The target was an Rha family transcriptional regulator from Enterobacterales.

Target sequence: MTMQSNNIDLMNDKLVDMVFITEFTGLSDKWFYKLISEGKFPKPIKLGRSSRWKESELKEWLYERIEQSRL

Starting nanobody, numbered sequentially along the chain: QVQLVESGGGLVQAGGSLRLSCAASGSISGILFMGWYRQAPGKERELVAAILRRNGFTYYADSVKGRFTISRDNAKNTVYLQMNSLKPEDTAVYYCAAMTANGDDDYWGQGTQVTVSS

Modelled complex:
Amino acid sequence: MTMQSNNIDLMNDKLVDMVFITEFTGLSDKWFYKLISEGKFPKPIKLGRSSRWKESELKEWLYERIEQSRL
Amino acid sequence: QVQLVESGGGLVQAGGSLRLSCAASGSISGILFMGWYRQAPGKERELVAAILRRNGFTYYADSVKGRFTISRDNAKNTVYLQMNSLKPEDTAVYYCAAMTANGDDDYWGQGTQVTVSS
């Protein structure tokens, strides 16, 4: 069992930017900045003035949203 | 505001196939994905399959992988669920859903009954 919760593993997990996220989901960046402010989307990794996310974080967020049930 | 119209449910023998359709109308710009959920008597509703609106990425519950296929026709704003190799445990009411990113304004169809006899 390997624990790497506190590391960015650039060899095994791609970093994506907001352009990628908006193209992948079809939603505007306005949606995501609102979700971030509400704690409903992962906070970015700051690289200077740039914001990045792990691709795995985007996928995990999406899977959790897809599996959510609300009847 | 989004309206969903489901069709294609019915009675089928085990091993058979059905195809469900869900036509969406209204304003779809805030919809992240569409999908199918099902609820059997006495059980909680569960995800069956989902497809992202923009890029067509698909997701399936483990119980249906290899048997069910979700697809879409963007010109008609319609999502399909092809259900093959049906089993009695697939018996449920199947609901089409159109889901937003924040979860507050999700849209649901009225449901269509699928019954698989053995």
């Amino acid at each position: 069992m390997t624990m790497q919760s506190n590391n960015i593993d650039l060899m095994n997990d791609k970093l994506v930017d907001m352009v990628f996220i908006t193209e992948f989901t079809g939603l505007s960046d306005k949606w995501f900045y609102k979700l971030i402010s509400e704690g409903k989307f992962p906070k970015p990794i700051k690289l200077g003035r740039s914001s990045r996310w792990k691709e795995s974080e985007l996928k995990e967020w999406l899977y959790e949203r897809i599996e959510q049930s609300r009847l | 505001q989004v309206q969903l119209v489901e069709s294609g449910g019915g009675l089928v023998q085990a091993g058979g196939s059905l195809r469900l359709s869900c036509a969406a109308s209204g304003s779809i710009s805030g919809i992240l994905f569409m999908g199918w959920y099902r609820q059997a008597p006495g059980k909680e509703r569960e995800l069956v399959a989902a497809i992202l609106r923009r890029n067509g990425f698909t997701y399936y519950a483990d119980s249906v992988k290899g048997r069910f296929t979700i697809s879409r026709d963007n010109a008609k704003n319609t999502v399909y669920l092809q259900m093959n190799s049906l089993k009695p445990e697939d018996t449920a009411v199947y609901y089409c859903a159109a889901m937003t990113a924040n979860g507050d304004d999700d849209y649901w169809g009225q449901g269509t009954q699928v019954t698989v006899s053995s």

Every structure and binding effect described here was computed, not measured.

## Mutant 1

G30W in CDR1 and Y59N in CDR2 lowered predicted affinity relative to the starting nanobody, which remained the template. Neither molecule could be placed reliably on the target, so no contact explained the loss.

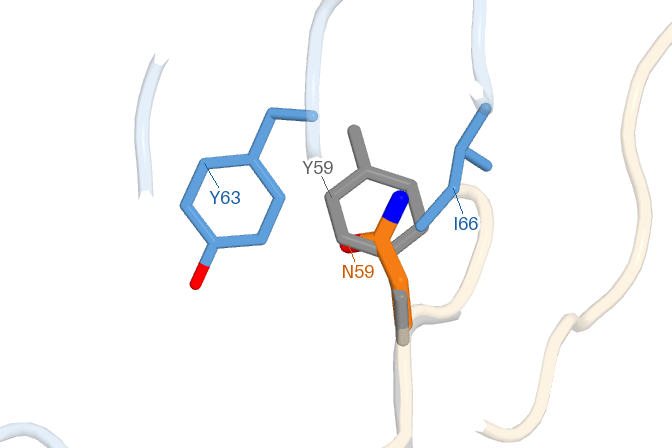
Y59N near target Tyr63 and Ile66, with the old binder laid onto the new pose, the old side chain gray, the new one orange and target residues blue. These views use one predicted model apiece and draw its polar contacts as dashes; the text counts only contacts that most of the models share.

## Mutant 2

The CDR3 mutations N102T, G103K and D106E left predicted affinity about the same. They exchanged one small polar residue for another, added a positive charge and lengthened an acidic side chain. The binding mode stayed uncertain, and none was kept.

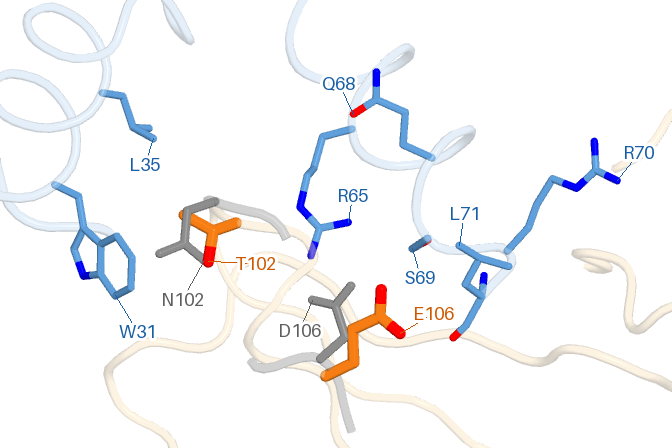
N102T and D106E with target Trp31, Leu35, Arg65 and Ser69.

## Mutant 3

Pairing F33L in CDR1 with L52W in CDR2 brought a predicted loss. One loop gave up an aromatic ring and the other acquired one, but without a dependable pose the cause was unclear. The template stood.

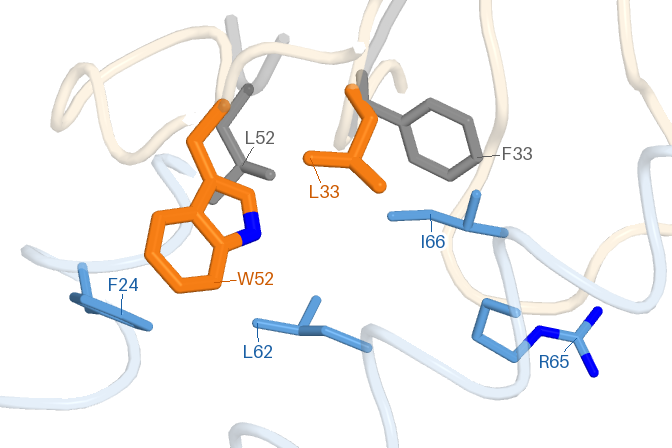
L52W and F33L beside target Phe24, Leu62, Arg65 and Ile66.

## Mutant 4

A50V and R53K, both in CDR2, made no appreciable difference to predicted affinity and were not adopted. This mutant could, however, be positioned on the target. Its Val50 lay against target Ile66, a natural pairing of branched hydrophobic side chains, while Lys53 found no consistent partner.

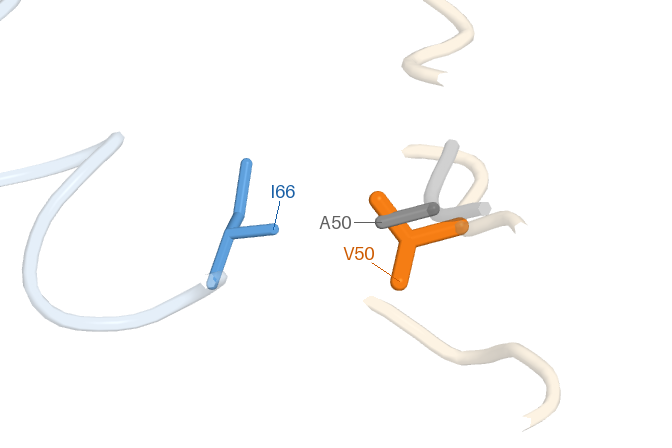
A50V next to target Ile66.

## Mutant 5

With R54V and N55R in CDR2 and G103P in CDR3, the modelled interface improved. Where the template had lacked a clear pose, Val54 now rested on target Thr25 and Gly26, Arg55 on target Phe24, and Pro103 on target Arg65. Valine offers compact nonpolar surface, arginine can lie along an aromatic ring, and proline may have stiffened CDR3. Their contributions could not be separated, and all three entered the template.

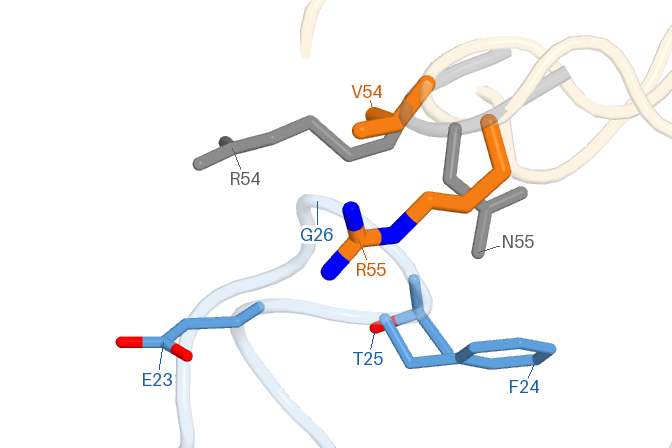
R54V and N55R along target Glu23, Phe24, Thr25 and Gly26.

## Mutant 6

L52W in CDR2 and M99W in CDR3 caused a large predicted loss and were discarded. In the template, Leu52 had nestled against target Phe24 and Leu62, and Met99 against target Gln68. The mutant had no reliable pose, perhaps because one or both tryptophans were too bulky.

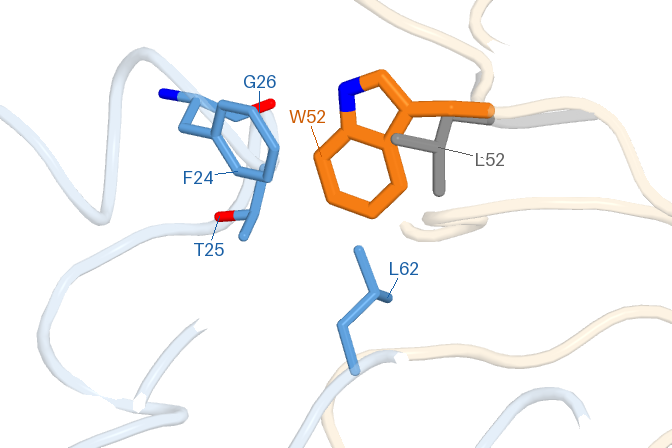
L52W, laid onto the earlier design's pose, near target Phe24, Thr25, Gly26 and Leu62.

## Mutant 7

A50V in CDR2, this time with N102Y in CDR3, gave higher predicted affinity. Ala50 had only grazed target Ile66, whereas Val50 packed against it. Asn102 had touched target Leu35 and hydrogen-bonded to Lys40; Tyr102 spread across target Trp31, Leu35 and Glu38 and hydrogen-bonded to Glu38 instead.

Nearby, binder Phe33 traded target Arg65 for Leu62, Ala101 reached target Leu35, and Pro103 reached target Gln68. Binder Thr100 left target Trp31, and Asp104 lost its salt bridge to target Lys40. Better hydrophobic packing plausibly outweighed those losses, though neither mutation was tested alone. Both joined the template.

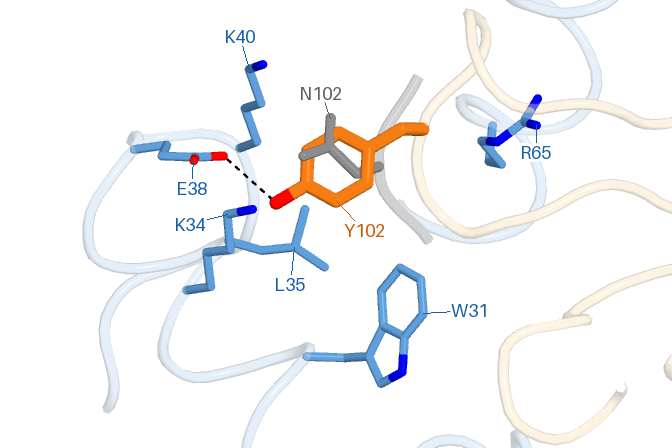
N102Y among target Trp31, Leu35, Glu38 and Lys40.

## Mutant 8

The single CDR3 mutation A101D made the modelled interface deteriorate sharply. Ala101 had tucked against target Trp31, Leu35 and Trp61, and with aspartate no convincing pose remained. Burying a carboxylate among hydrophobic side chains strips away its water with little compensation, which probably explained the loss. Alanine stayed.

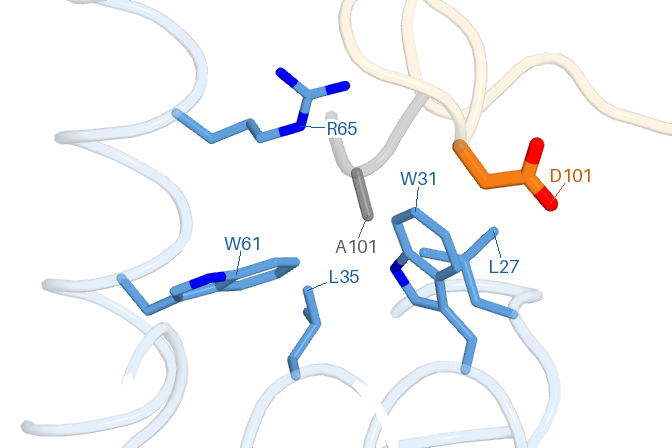
A101D with target Leu27, Trp31, Leu35 and Trp61.

## Mutant 9

Predicted affinity was far lower with L32W in CDR1 plus V50F and Y59I in CDR2. Leu32 had fitted among target Thr25, Leu27, Trp61 and Leu62, and Val50 against target Ile66. Tyr59 had covered target Tyr63 and Ile66 and hydrogen-bonded to Glu67. The mutant could not be placed with confidence; crowding by the new rings or removal of the tyrosine could have been responsible. The template was unchanged.

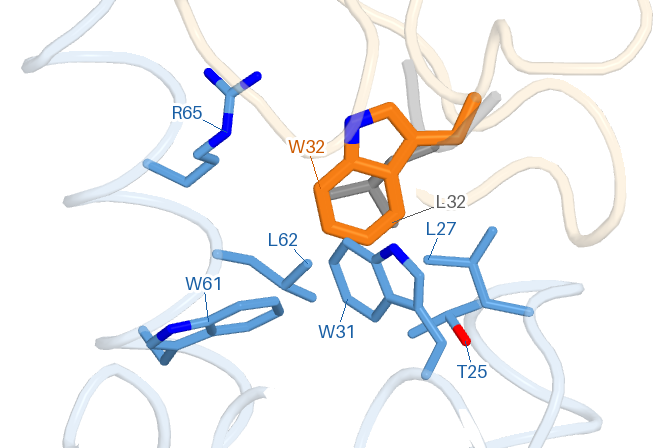
L32W among target Thr25, Leu27, Trp61 and Leu62.

## Mutant 10

T100E and Y102F in CDR3 produced a large predicted loss and were dropped. Glu100 preserved threonine's backbone hydrogen bond to target Arg65. Phe102 kept the ring contacts and added target Lys34 and Lys40, but without a hydroxyl it lost the hydrogen bond to target Glu38.

Binder Ala101 gained a backbone hydrogen bond to target Arg65, and Trp108 met target Leu71. However, Ala101 left target Trp31, and Pro103 left target Arg65. The new contacts evidently did not compensate, though the cost could have come from either mutation.

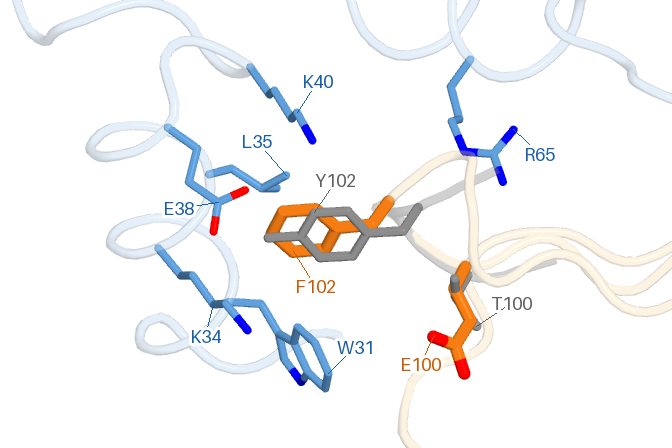
Y102F and T100E with target Trp31, Lys34, Glu38 and Arg65.

## Mutant 11

Combining V54N and F57W in CDR2 with Y102W in CDR3 left predicted affinity much lower. Val54 had contacted target Thr25 and Gly26, Phe57 target Tyr63, and Tyr102 the target helix bearing Glu38. The pose became uncertain, possibly because asparagine was too polar or the tryptophans too large. None was carried forward.

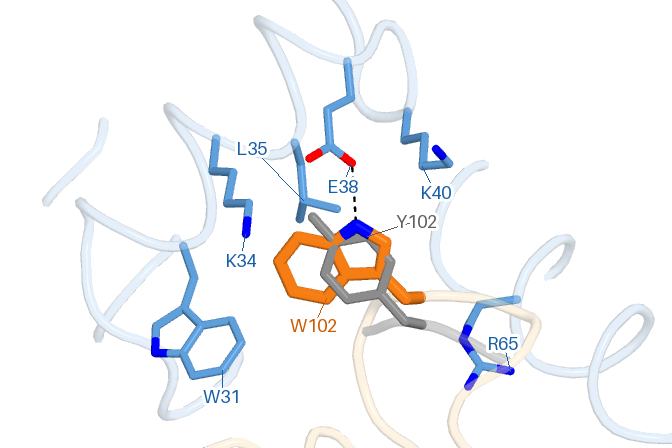
Y102W beside target Trp31, Lys34, Leu35 and Glu38.

## Mutant 12

M99L in CDR3 yielded a predicted gain. Met99 had leaned on target Arg65 in this template, whereas Leu99 lay against target Ser69. Binder Arg55 also gained a hydrogen bond to the backbone of target Phe24. Leucine is hydrophobic like methionine but less flexible, so it may have helped seat the loop. This mutant became the template.

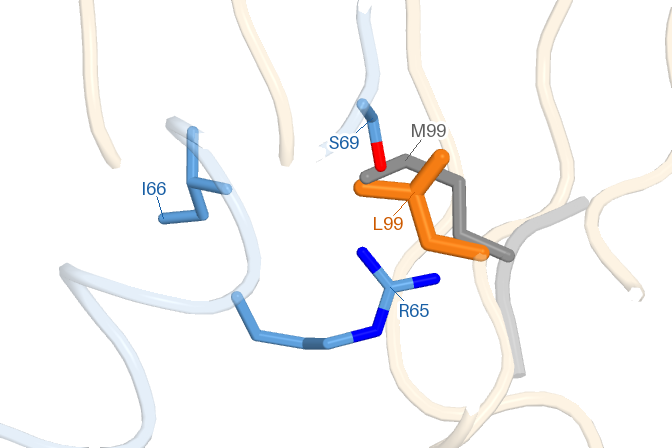
M99L near target Arg65, Ile66 and Ser69.

## Mutant 13

With Y59I in CDR2 and A101D in CDR3, the modelled interface deteriorated severely. Tyr59 had rested on target Tyr63 and Ile66, and Ala101 on target Trp31, Leu35 and Trp61, but the mutant had no settled pose. A101D alone had been enough for a large predicted loss earlier, so this said little about isoleucine. Neither was kept.

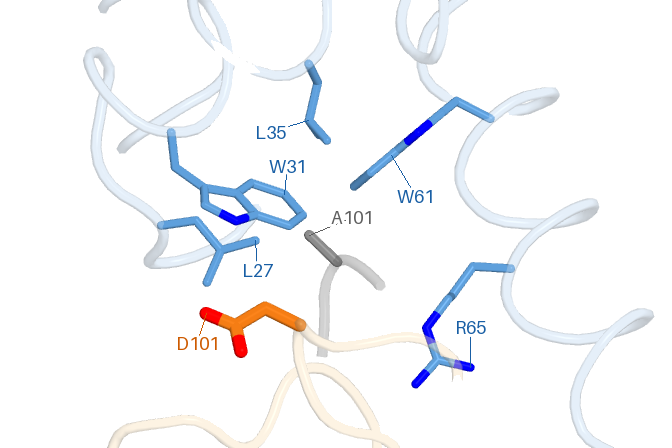
A101D near target Trp31, Leu35, Trp61 and Arg65.

## Mutant 14

Three CDR2 mutations, L52T, F57D and Y59L, greatly lowered predicted affinity. Thr52 lost leucine's contact with target Phe24. Asp57 only brushed that ring, where Phe57 had engaged both it and target Tyr63. Leu59 retained tyrosine's partners, target Tyr63 and Ile66, but binder Arg55 lost its hydrogen bonds to the target backbone at Glu23 and Phe24. Small polar residues seemed poorly suited to this aromatic patch, and the template stood.

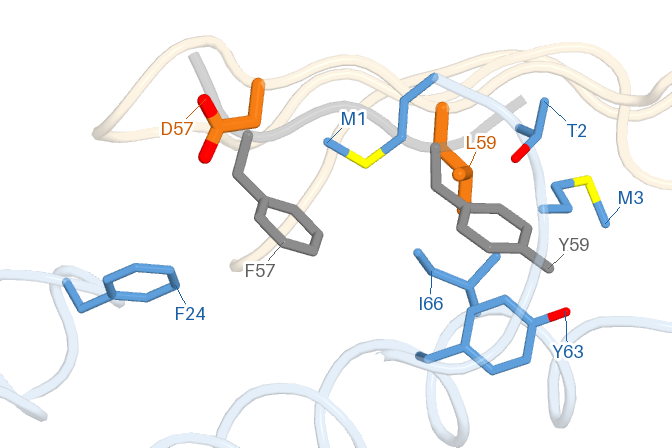
Y59L and F57D with target Phe24, Tyr63 and Ile66.

## Mutant 15

L52V alone, in CDR2, gave a predicted loss. Leucine had packed against target Phe24, but the shorter valine scarcely reached it or Thr25. Binder Arg53 and Arg55 lost hydrogen bonds to the target backbone at Gly26 and Phe24, respectively, and Phe57 left target Tyr63. Leucine was retained; its reach apparently helped position the whole loop.

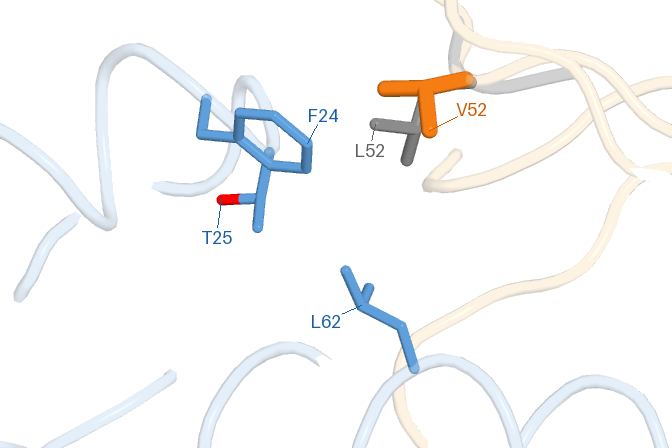
L52V beside target Phe24, Thr25 and Leu62.

## Mutant 16

Predicted affinity fell steeply with R53Q in CDR2. Arg53 had hydrogen-bonded to the backbone of target Gly26, whereas glutamine made no lasting contact. Binder Arg55 also lost its bond to the backbone of target Phe24. Arginine, which stayed, probably supplied the necessary reach and geometry. Lysine had also lacked a partner in mutant 4, although that double mutant was neutral against a poorly defined starting complex.

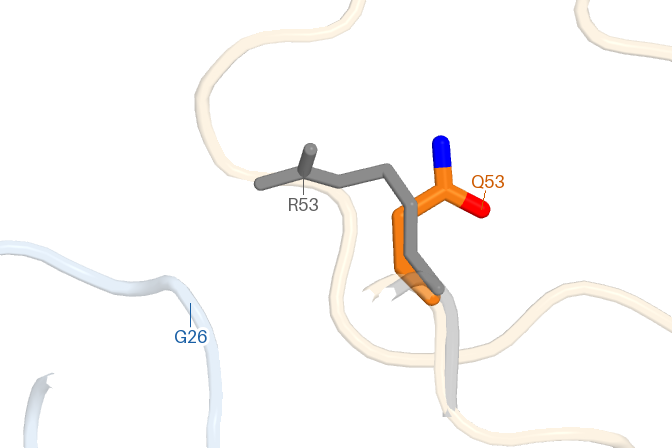
R53Q next to target Gly26.

## Mutant 17

L32Y in CDR1 and T100E in CDR3 led to a large predicted loss and were not adopted. Leu32 had sat among target Thr25, Leu27, Trp61 and Leu62, and the Thr100 backbone had bonded to target Arg65. No trustworthy pose survived. Tyrosine may have overfilled the leucine site, but T100E had also featured in an earlier predicted loss, so the cause remained open.

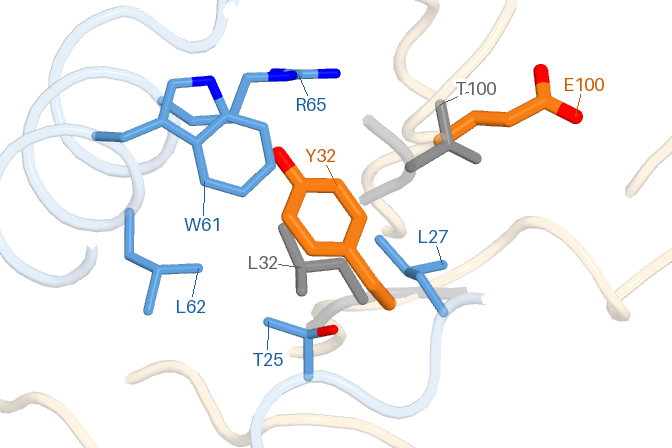
L32Y and T100E with target Thr25, Leu27, Trp61, Leu62 and Arg65.

## The final design and the target's preferences

Mutant 12 was the best design overall, carrying A50V, R54V, N55R, M99L, N102Y and G103P. Its predicted affinity was far higher than the starting nanobody's, although its interface was modelled with only moderate confidence.

Final sequence: QVQLVESGGGLVQAGGSLRLSCAASGSISGILFMGWYRQAPGKERELVAVILRVRGFTYYADSVKGRFTISRDNAKNTVYLQMNSLKPEDTAVYYCAALTAYPDDDYWGQGTQVTVSS

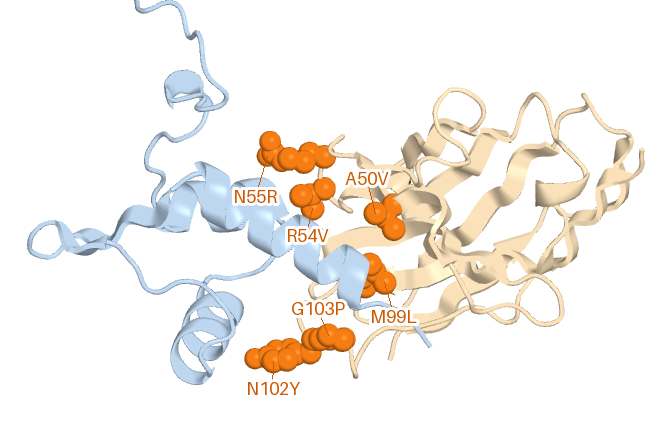
The final complex, with the target pale blue, the binder pale orange and side chains that differ from the start as orange spheres.

The predictions favored a binder with a hydrophobic centre of modestly sized side chains: Leu32 against target Leu27, Trp61 and Leu62, Val50 against target Ile66, Leu52 against target Phe24, and Ala101 against target Trp31, Leu35 and Trp61. Binder rings Phe33, Phe57 and Tyr59 extended this surface, while Val54, Leu99 and Pro103 added nonpolar packing.

Around that centre, the models favored specific polar partners: Arg53 and Arg55 for the target backbone, and Tyr102 for target Glu38. Binder Asp106 and framework Glu44 formed salt bridges with target Arg65 and Arg70, respectively, though neither was tested alone.

The clearest predicted liabilities were aspartate at binder position 101, a shorter side chain at 52 and glutamine in place of Arg53. Less directly, combined mutants argued against large aromatics at 32, 50, 52 and 99, acidic residues at 57 and 100, and replacing either Tyr59 or Tyr102.